# Fitting a nanobody to a helical face of RidA

A protein surface that mixes hydrocarbon with charge poses a chemical problem: a binder must cover the oily parts while leaving each polar group either a partner or access to water. The largely helical site considered here, on the enamine deaminase RidA from Alphaproteobacteria, is such a surface. All structures and binding outcomes below are computer predictions, not measurements.

The target sequence is: MAKITRTNPEGISKPFSNYSHVVTAEGAQKLVFCAGQVGADVDGKVLPPDDFDAQAKMVMANLTKALAAGGAKIADVTKITIYICNPHDVPKARGLLQTYFAGAAPASTLCILRGLANPNFLLEIEAIAAV

The starting nanobody, our first lead, is: QVQLVESGGGLVQAGDSLRVSCAGSGFTSSFDSVGWFRQAPGKEREFVASIFDVGIINYADSVRGRFTISRDNAESMMYLQMNSLKPEDTAVYYCAAWNFSDVDDNGNLGGAYWGQGTQVTVSS

Modelled complex:
Amino acid sequence: MAKITRTNPEGISKPFSNYSHVVTAEGAQKLVFCAGQVGADVDGKVLPPDDFDAQAKMVMANLTKALAAGGAKIADVTKITIYICNPHDVPKARGLLQTYFAGAAPASTLCILRGLANPNFLLEIEAIAAV
Amino acid sequence: QVQLVESGGGLVQAGDSLRVSCAGSGFTSSFDSVGWFRQAPGKEREFVASIFDVGIINYADSVRGRFTISRDNAESMMYLQMNSLKPEDTAVYYCAAWNFSDVDDNGNLGGAYWGQGTQVTVSS
Repeated sequence: MAKITRTNPEGISKPFSNYSHVVTAEGAQKLVFCAGQVGADVDGKVLPPDDFDAQAKMVMANLTKALAAGGAKIADVTKITIYICNPHDVPKARGLLQTYFAGAAPASTLCILRGLANPNFLLEIEAIAAV
Repeated sequence: QVQLVESGGGLVQAGDSLRVSCAGSGFTSSFDSVGWFRQAPGKEREFVASIFDVGIINYADSVRGRFTISRDNAESMMYLQMNSLKPEDTAVYYCAAWNFSDVDDNGNLGGAYWGQGTQVTVSS
């Protein structure tokens, strides 16, 4: 089982939301790499393109399943990258960090993109976990 | 209107177990997440545990492995089983319900609903 250490070194500004500047995993026996998860159901149907909350909940459900396939849980995530397409969704993306990752702040990147592979995807989240 | 009522607090010895409960209408139909926060005397309220309607569970590092959160949707109840209690677990424990989209960038749960709290005291 990996020993996870989360740090915010002096000389870097405080994180702007619930993330750590550095996450170290020592003695990990397995790394789990999750492809970016999107707001699509098991049949590949994309949730409504005007409903960020519905897509975000689906993304987190899909990410949880992807992690479980590798034997990991949300708490084992060391790094995430959150891709969104609309700057107005930044507060909601930060809410995902504050709630779904409460108690265990991963290293995090949040990017606002011109678009994702399907123009109806409002967000995509990829993750790396260590167990 | 959501009402959250905690119960089950009390005075226990270090190493003991205690279960606190939260009763509330609308848990499953109105909120993404329900959970527990605690506030020790002279300290700020801190996150303890949460459980989402999709089964995701989070714990603060200080309680992971000792505390277990669960919910009973049929009874509109949420529970926190606290094992191996330490004096530093002494606090008022608050039940809360919230949505991910209502939390601000500073971690404030301005859109959350809160119970009145139940006192847990752990003596050595």

Numbering runs sequentially along each chain and follows no antibody scheme. Mutations are always in the binder, and CDR1, CDR2 and CDR3 are its variable loops.

## Phe100Asn

Binder Phe100, in CDR3, nestles among target Phe52, Asp53, Ala56, Lys57, Lys92, Gly95, Leu96, Thr99 and Tyr100. The Phe100Asn variant is predicted to bind far more weakly than the current lead. No reliable pose emerges. A small, polar amide probably cannot fill a pocket lined with so much hydrocarbon.

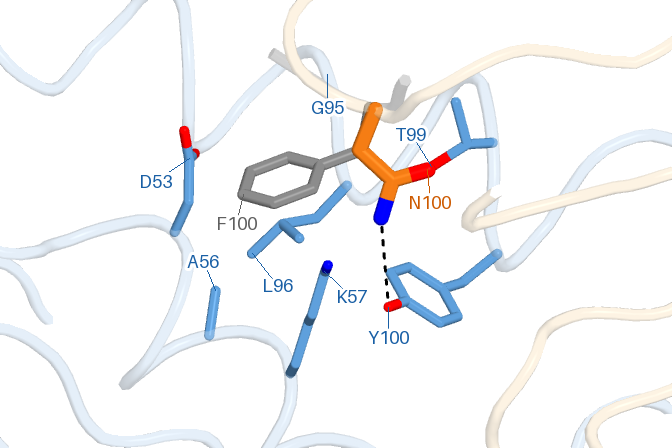
Phe100Asn near target Ala56, Leu96 and Tyr100, with the old side chain gray, the new one orange and target residues blue. Only one of the repeated predictions is pictured each time, with dashes for its possible hydrogen bonds; the text counts only contacts that most of the models share.

## Phe100Leu

Leucine now replaces the same pocket-filling ring. This mutation is predicted to yield a looser binder, again without a dependable pose. The loss is smaller than with asparagine, suggesting that hydrophobicity helps but that the ring's size and flat shape also matter.

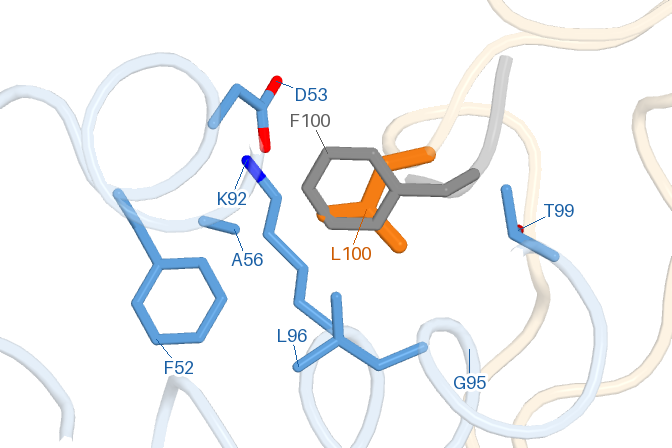
Phe100Leu with target Phe52, Ala56 and Leu96 among its neighbors.

## Asp53Glu

Binder Asp53, in CDR2, has no persistent target contact at this stage. Lengthening it to glutamate appears to have no real effect on predicted binding. Glu53 finds no steady partner either, and it preserves the charge, so little seems to change.

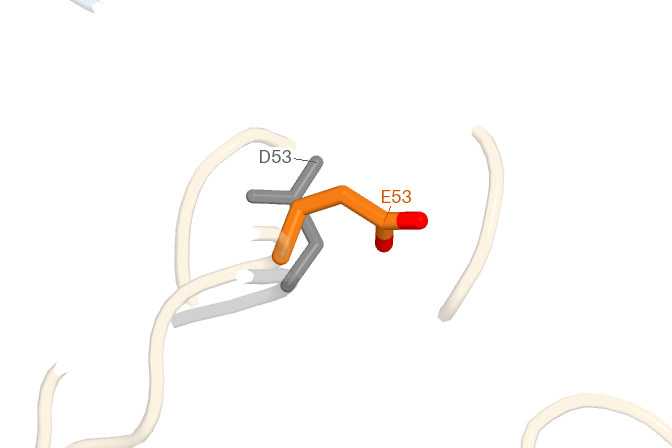
Asp53Glu, with no target residue near enough to draw.

## Asp32Gly

Binder Asp32, in CDR1, forms a salt bridge with target Lys57. Between the current lead and the Asp32Gly variant, the better predicted binder is the lead. The variant has no trustworthy pose. Losing the charge pair is the likely cost, although glycine may also loosen the loop.

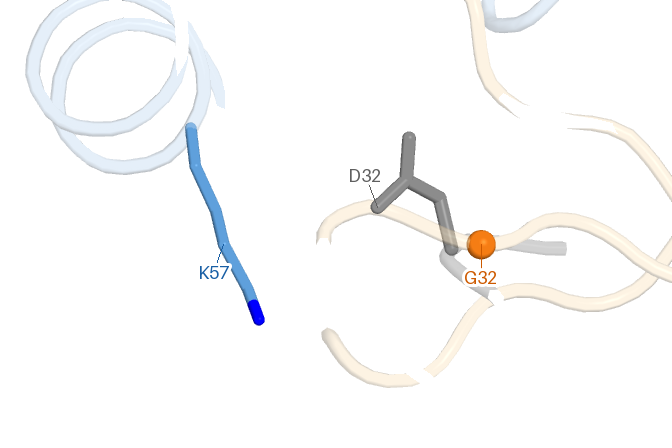
Asp32Gly beside target Lys57.

## Phe100His

Histidine puts a different ring in the pocket that binder Phe100 occupies beside target Leu96 and Tyr100. This variant is expected to bind far more weakly than the current lead, and its placement is uncertain. Histidine is aromatic but smaller and polar. Since leucine fares less badly than either polar replacement, nonpolar character seems the first requirement here.

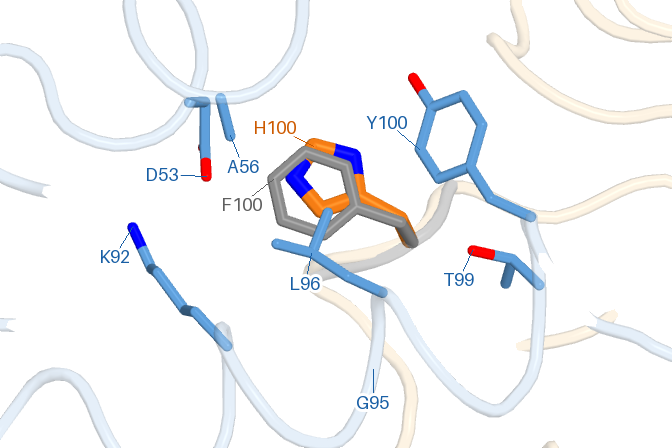
Phe100His near target Ala56, Leu96, Thr99 and Tyr100.

## Tyr59Phe/Gly107Thr

Binder Tyr59 in CDR2 grazes target Ala102 and Gly103, while binder Gly107 in CDR3 brushes target Gln98. Together, the mutations yield a binder predicted to be about equivalent to the current lead. Phe59 keeps its glancing contact and Thr107 has no steady one, so both sites look peripheral. Neither change is kept.

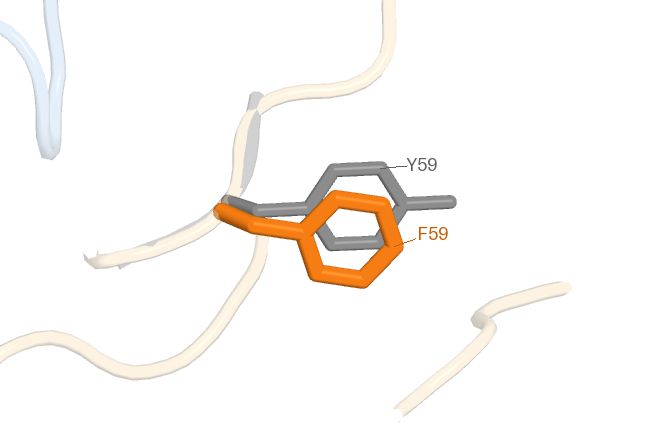
Tyr59Phe, with no target residue within drawing range.

## Val54Ile

Binder Val54, in CDR2, makes no lasting contact with the target. Val54Ile appears to improve predicted binding, and this variant becomes the current lead. Ile54 reaches target Ala61. Its extra carbon probably closes a small gap against the helix while preserving valine's branched shape.

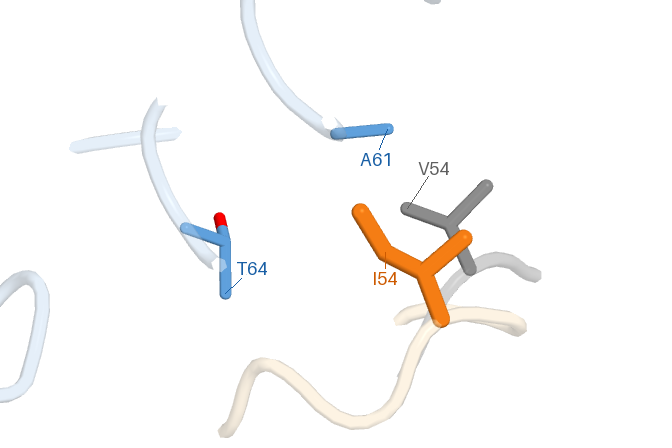
Val54Ile beside target Ala61 and Thr64.

## Asn106Phe

Binder Asn106, in CDR3, has no consistent partner on the target. Of the current lead and the Asn106Phe variant, neither is predicted to be clearly the better binder. The ring also fails to settle on the target, and a hydrophobic group presumably earns little without a surface to cover.

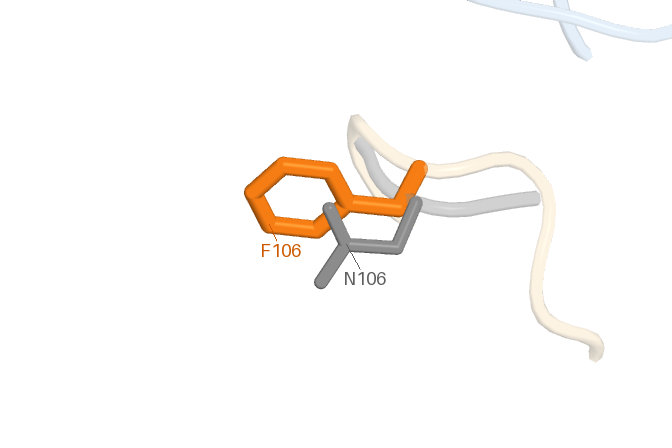
Asn106Phe, with no target residue close enough to show.

## Asn58Gly/Leu109Trp

Binder Asn58 in CDR2 hydrogen-bonds to the backbone of target Thr99 and Tyr100 and touches Ala102. Binder Leu109 in CDR3 rests on target Gln98. The double variant is predicted to bind more strongly than the current lead, and it takes over that role.

Gly58 gives up the asparagine's contacts, while Trp109 spreads across target Gln98, Thr99 and Ala102. Binder Asp32, Val103 and Asp105 also gain packing against target Lys57, Thr99 and Arg94, respectively. The broad indole may compensate for the lost hydrogen bonds, or glycine may let the surfaces settle together. Neither mutation can be credited separately.

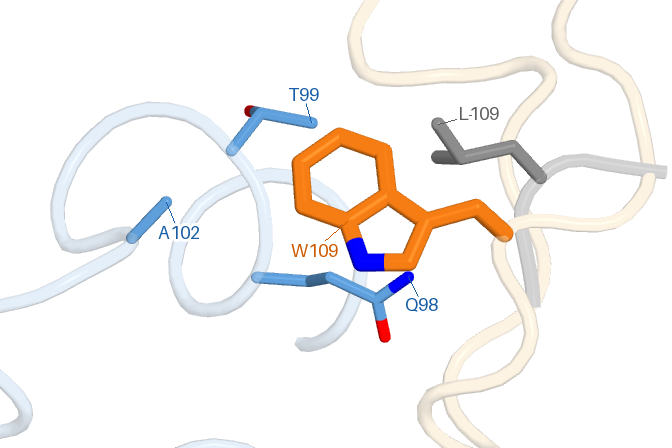
Leu109Trp next to target Gln98, Thr99 and Ala102.

## Asn106Ile

In the current lead, binder Asn106 only skims target Gln98. Isoleucine here is predicted to yield a tighter binder, and it is carried forward.

Ile106 lies against Ser17 in a target loop. Binder Ile54 gains contact with target Lys57 and Tyr100, and binder Trp98 hydrogen-bonds to target Thr99. Meanwhile, binder Asp105 loses target Arg94, salt bridge included, and binder Val103 leaves target Thr99. A compact branched side chain may fit this edge better than phenylalanine, though that ring was tried in an earlier lead.

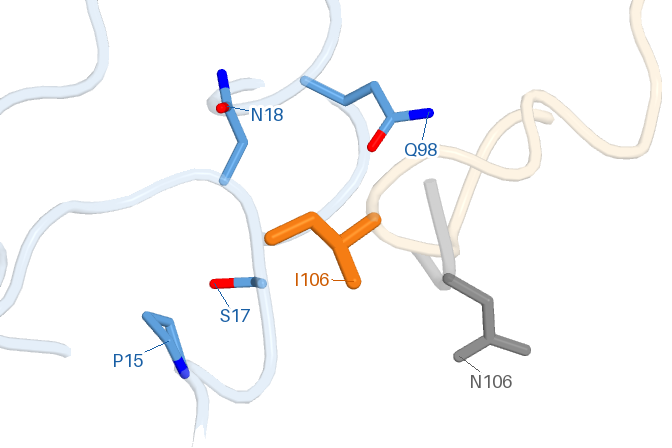
Asn106Ile near target Pro15, Ser17, Asn18 and Gln98.

## Asp104Val

Binder Asp104, in CDR3, leans on target Pro91. Asp104Val appears to impair predicted binding, so the current lead stands. Val104 still touches Pro91, and binder Val103 and Gly107 even gain backbone hydrogen bonds to target Gln98. These contacts do not explain the loss. Valine's branching close to the backbone might strain the loop.

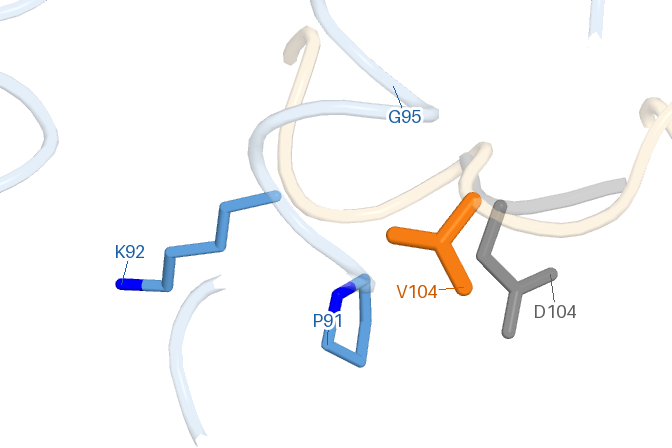
Asp104Val beside target Pro91, Lys92 and Gly95.

## Asp53Trp

By now, binder Asp53 forms a salt bridge with target Lys57. Of the current lead and the Asp53Trp variant, the lead is by far the better predicted binder. Trp53 lies along the lysine but cannot pair with its charge, and binder Ile54 loses target Lys57, Met60 and Tyr100. Unlike the earlier glutamate, tryptophan removes the acid and adds considerable bulk, probably displacing its neighbor.

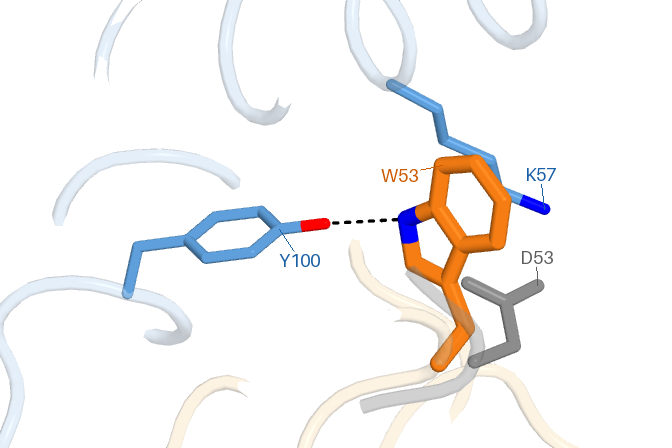
Asp53Trp with target Lys57 and Tyr100.

## Phe52Thr

Binder Phe52, in CDR2, sits against target Thr99 and Tyr100. The Phe52Thr variant is expected to bind more strongly than the current lead, which it replaces.

Thr52 still touches target Tyr100, which gains a hydrogen bond from binder Asp53. Binder Arg64, in the framework, now hydrogen-bonds to the backbone of target Gly103. Some packing is lost, between binder Asp32 and Ile54 and target Lys57, and between binder Ile56 and target Thr64. The smaller side chain may let CDR2 settle into a position better suited to hydrogen bonding.

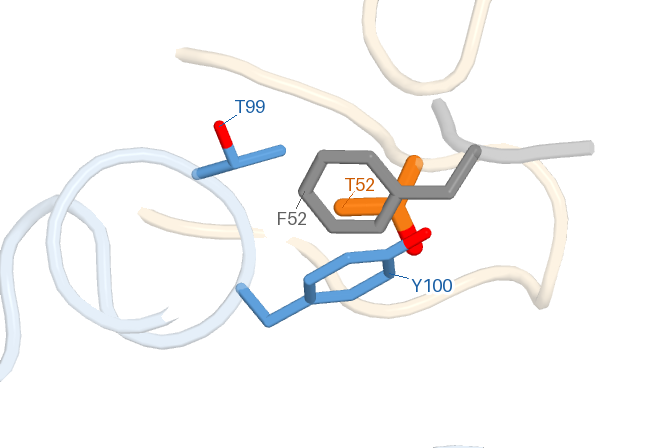
Phe52Thr beside target Thr99 and Tyr100.

## Asp104Tyr

Binder Asp104 still rests on target Pro91. Tyrosine here yields a binder predicted to be on par with the current lead, and is not retained. Tyr104 keeps the proline contact, binder Ile54 gains target Ala61, and binder Val103 gains a backbone hydrogen bond to target Gln98. The acid therefore seems dispensable, and charge loss alone is unlikely to explain the valine result.

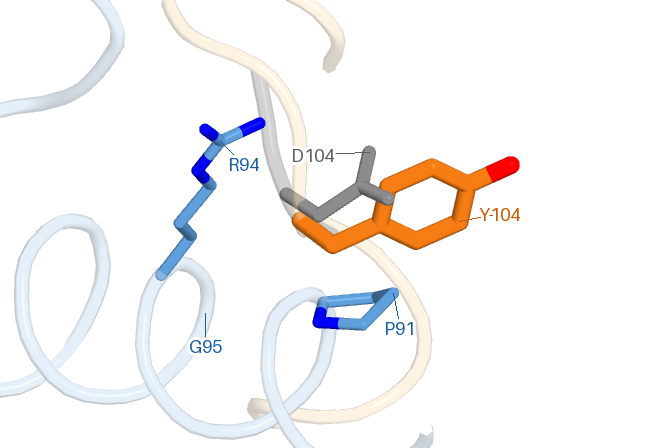
Asp104Tyr near target Pro91, Arg94 and Gly95.

## Ser50Asp/Ile54Phe

In CDR2, binder Ser50 lightly touches target Ala102, and binder Ile54 fits against target Met60 and Tyr100. The paired mutations appear to impair predicted binding severely, leaving no credible pose. Aspartate may bury an unpaired charge, or phenylalanine may crowd the helix. This variant cannot separate the two possibilities.

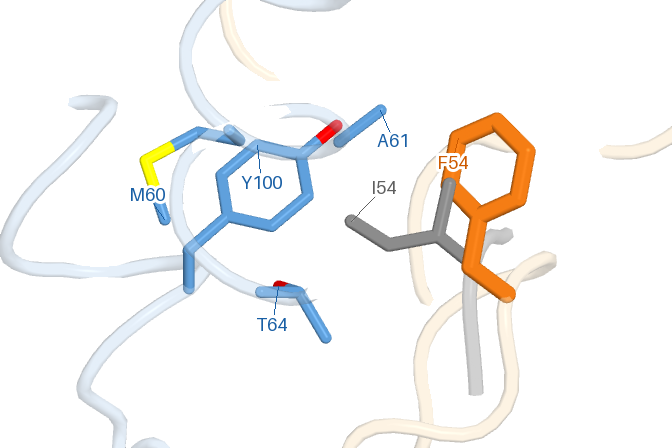
Ile54Phe laid onto the earlier design's pose, with target Met60, Ala61, Thr64 and Tyr100.

## Trp109Tyr

Binder Trp109 now lies against target Gln98. Between the current lead and the Trp109Tyr variant, neither is the clearly better predicted binder, so tryptophan stays. Tyr109 only grazes Gln98, which suggests that close packing here is not critical in this lead.

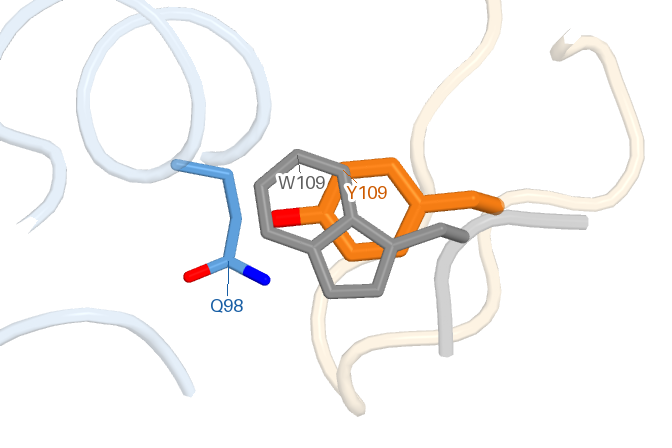
Trp109Tyr beside target Gln98.

## The final design and what the target wants

The best design is the Phe52Thr variant, which also carries Val54Ile, Asn58Gly, Asn106Ile and Leu109Trp. It is predicted to bind far better than the starting nanobody, with a confidently modelled interface.

Its sequence is: QVQLVESGGGLVQAGDSLRVSCAGSGFTSSFDSVGWFRQAPGKEREFVASITDIGIIGYADSVRGRFTISRDNAESMMYLQMNSLKPEDTAVYYCAAWNFSDVDDIGNWGGAYWGQGTQVTVSS

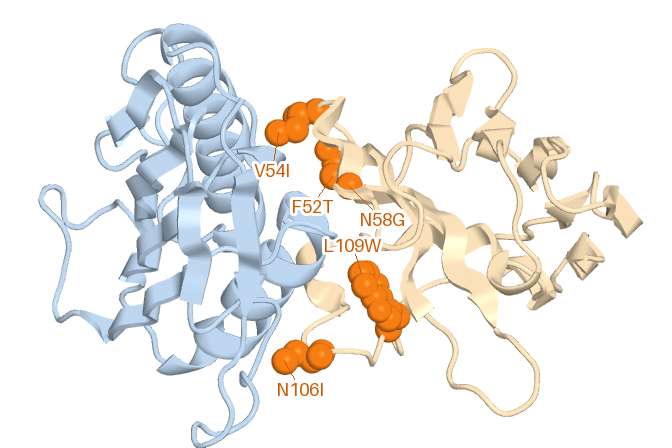
The final complex, with the target pale blue, the binder pale orange and side chains that differ from the start as orange spheres.

The predictions favor phenylalanine at binder position 100, filling the pocket around target Ala56, Leu96 and Tyr100. They also favor acids at binder positions 32 and 53, facing target Lys57. Around these anchors, moderate size seems best: threonine at binder 52 beside target Tyr100, isoleucine at 54 against target Met60 and Tyr100, and isoleucine at 106 against target Phe16 and Ser17.

Tryptophan or tyrosine serves at binder 109, near target Gln98, although the predicted gain from tryptophan comes only in company with Gly58. Binder Trp98, Ser101 and Arg64 add modelled hydrogen bonds to target Thr99, Asp53 and Gly103, respectively, but their importance is untested.

In the binder, the predictions argue against smaller or polar residues at 100, glycine at 32, tryptophan at 53, valine at 104, and Asp50 combined with Phe54. Added hydrophobic bulk is favored only where it finds a matching surface and leaves the anchors undisturbed.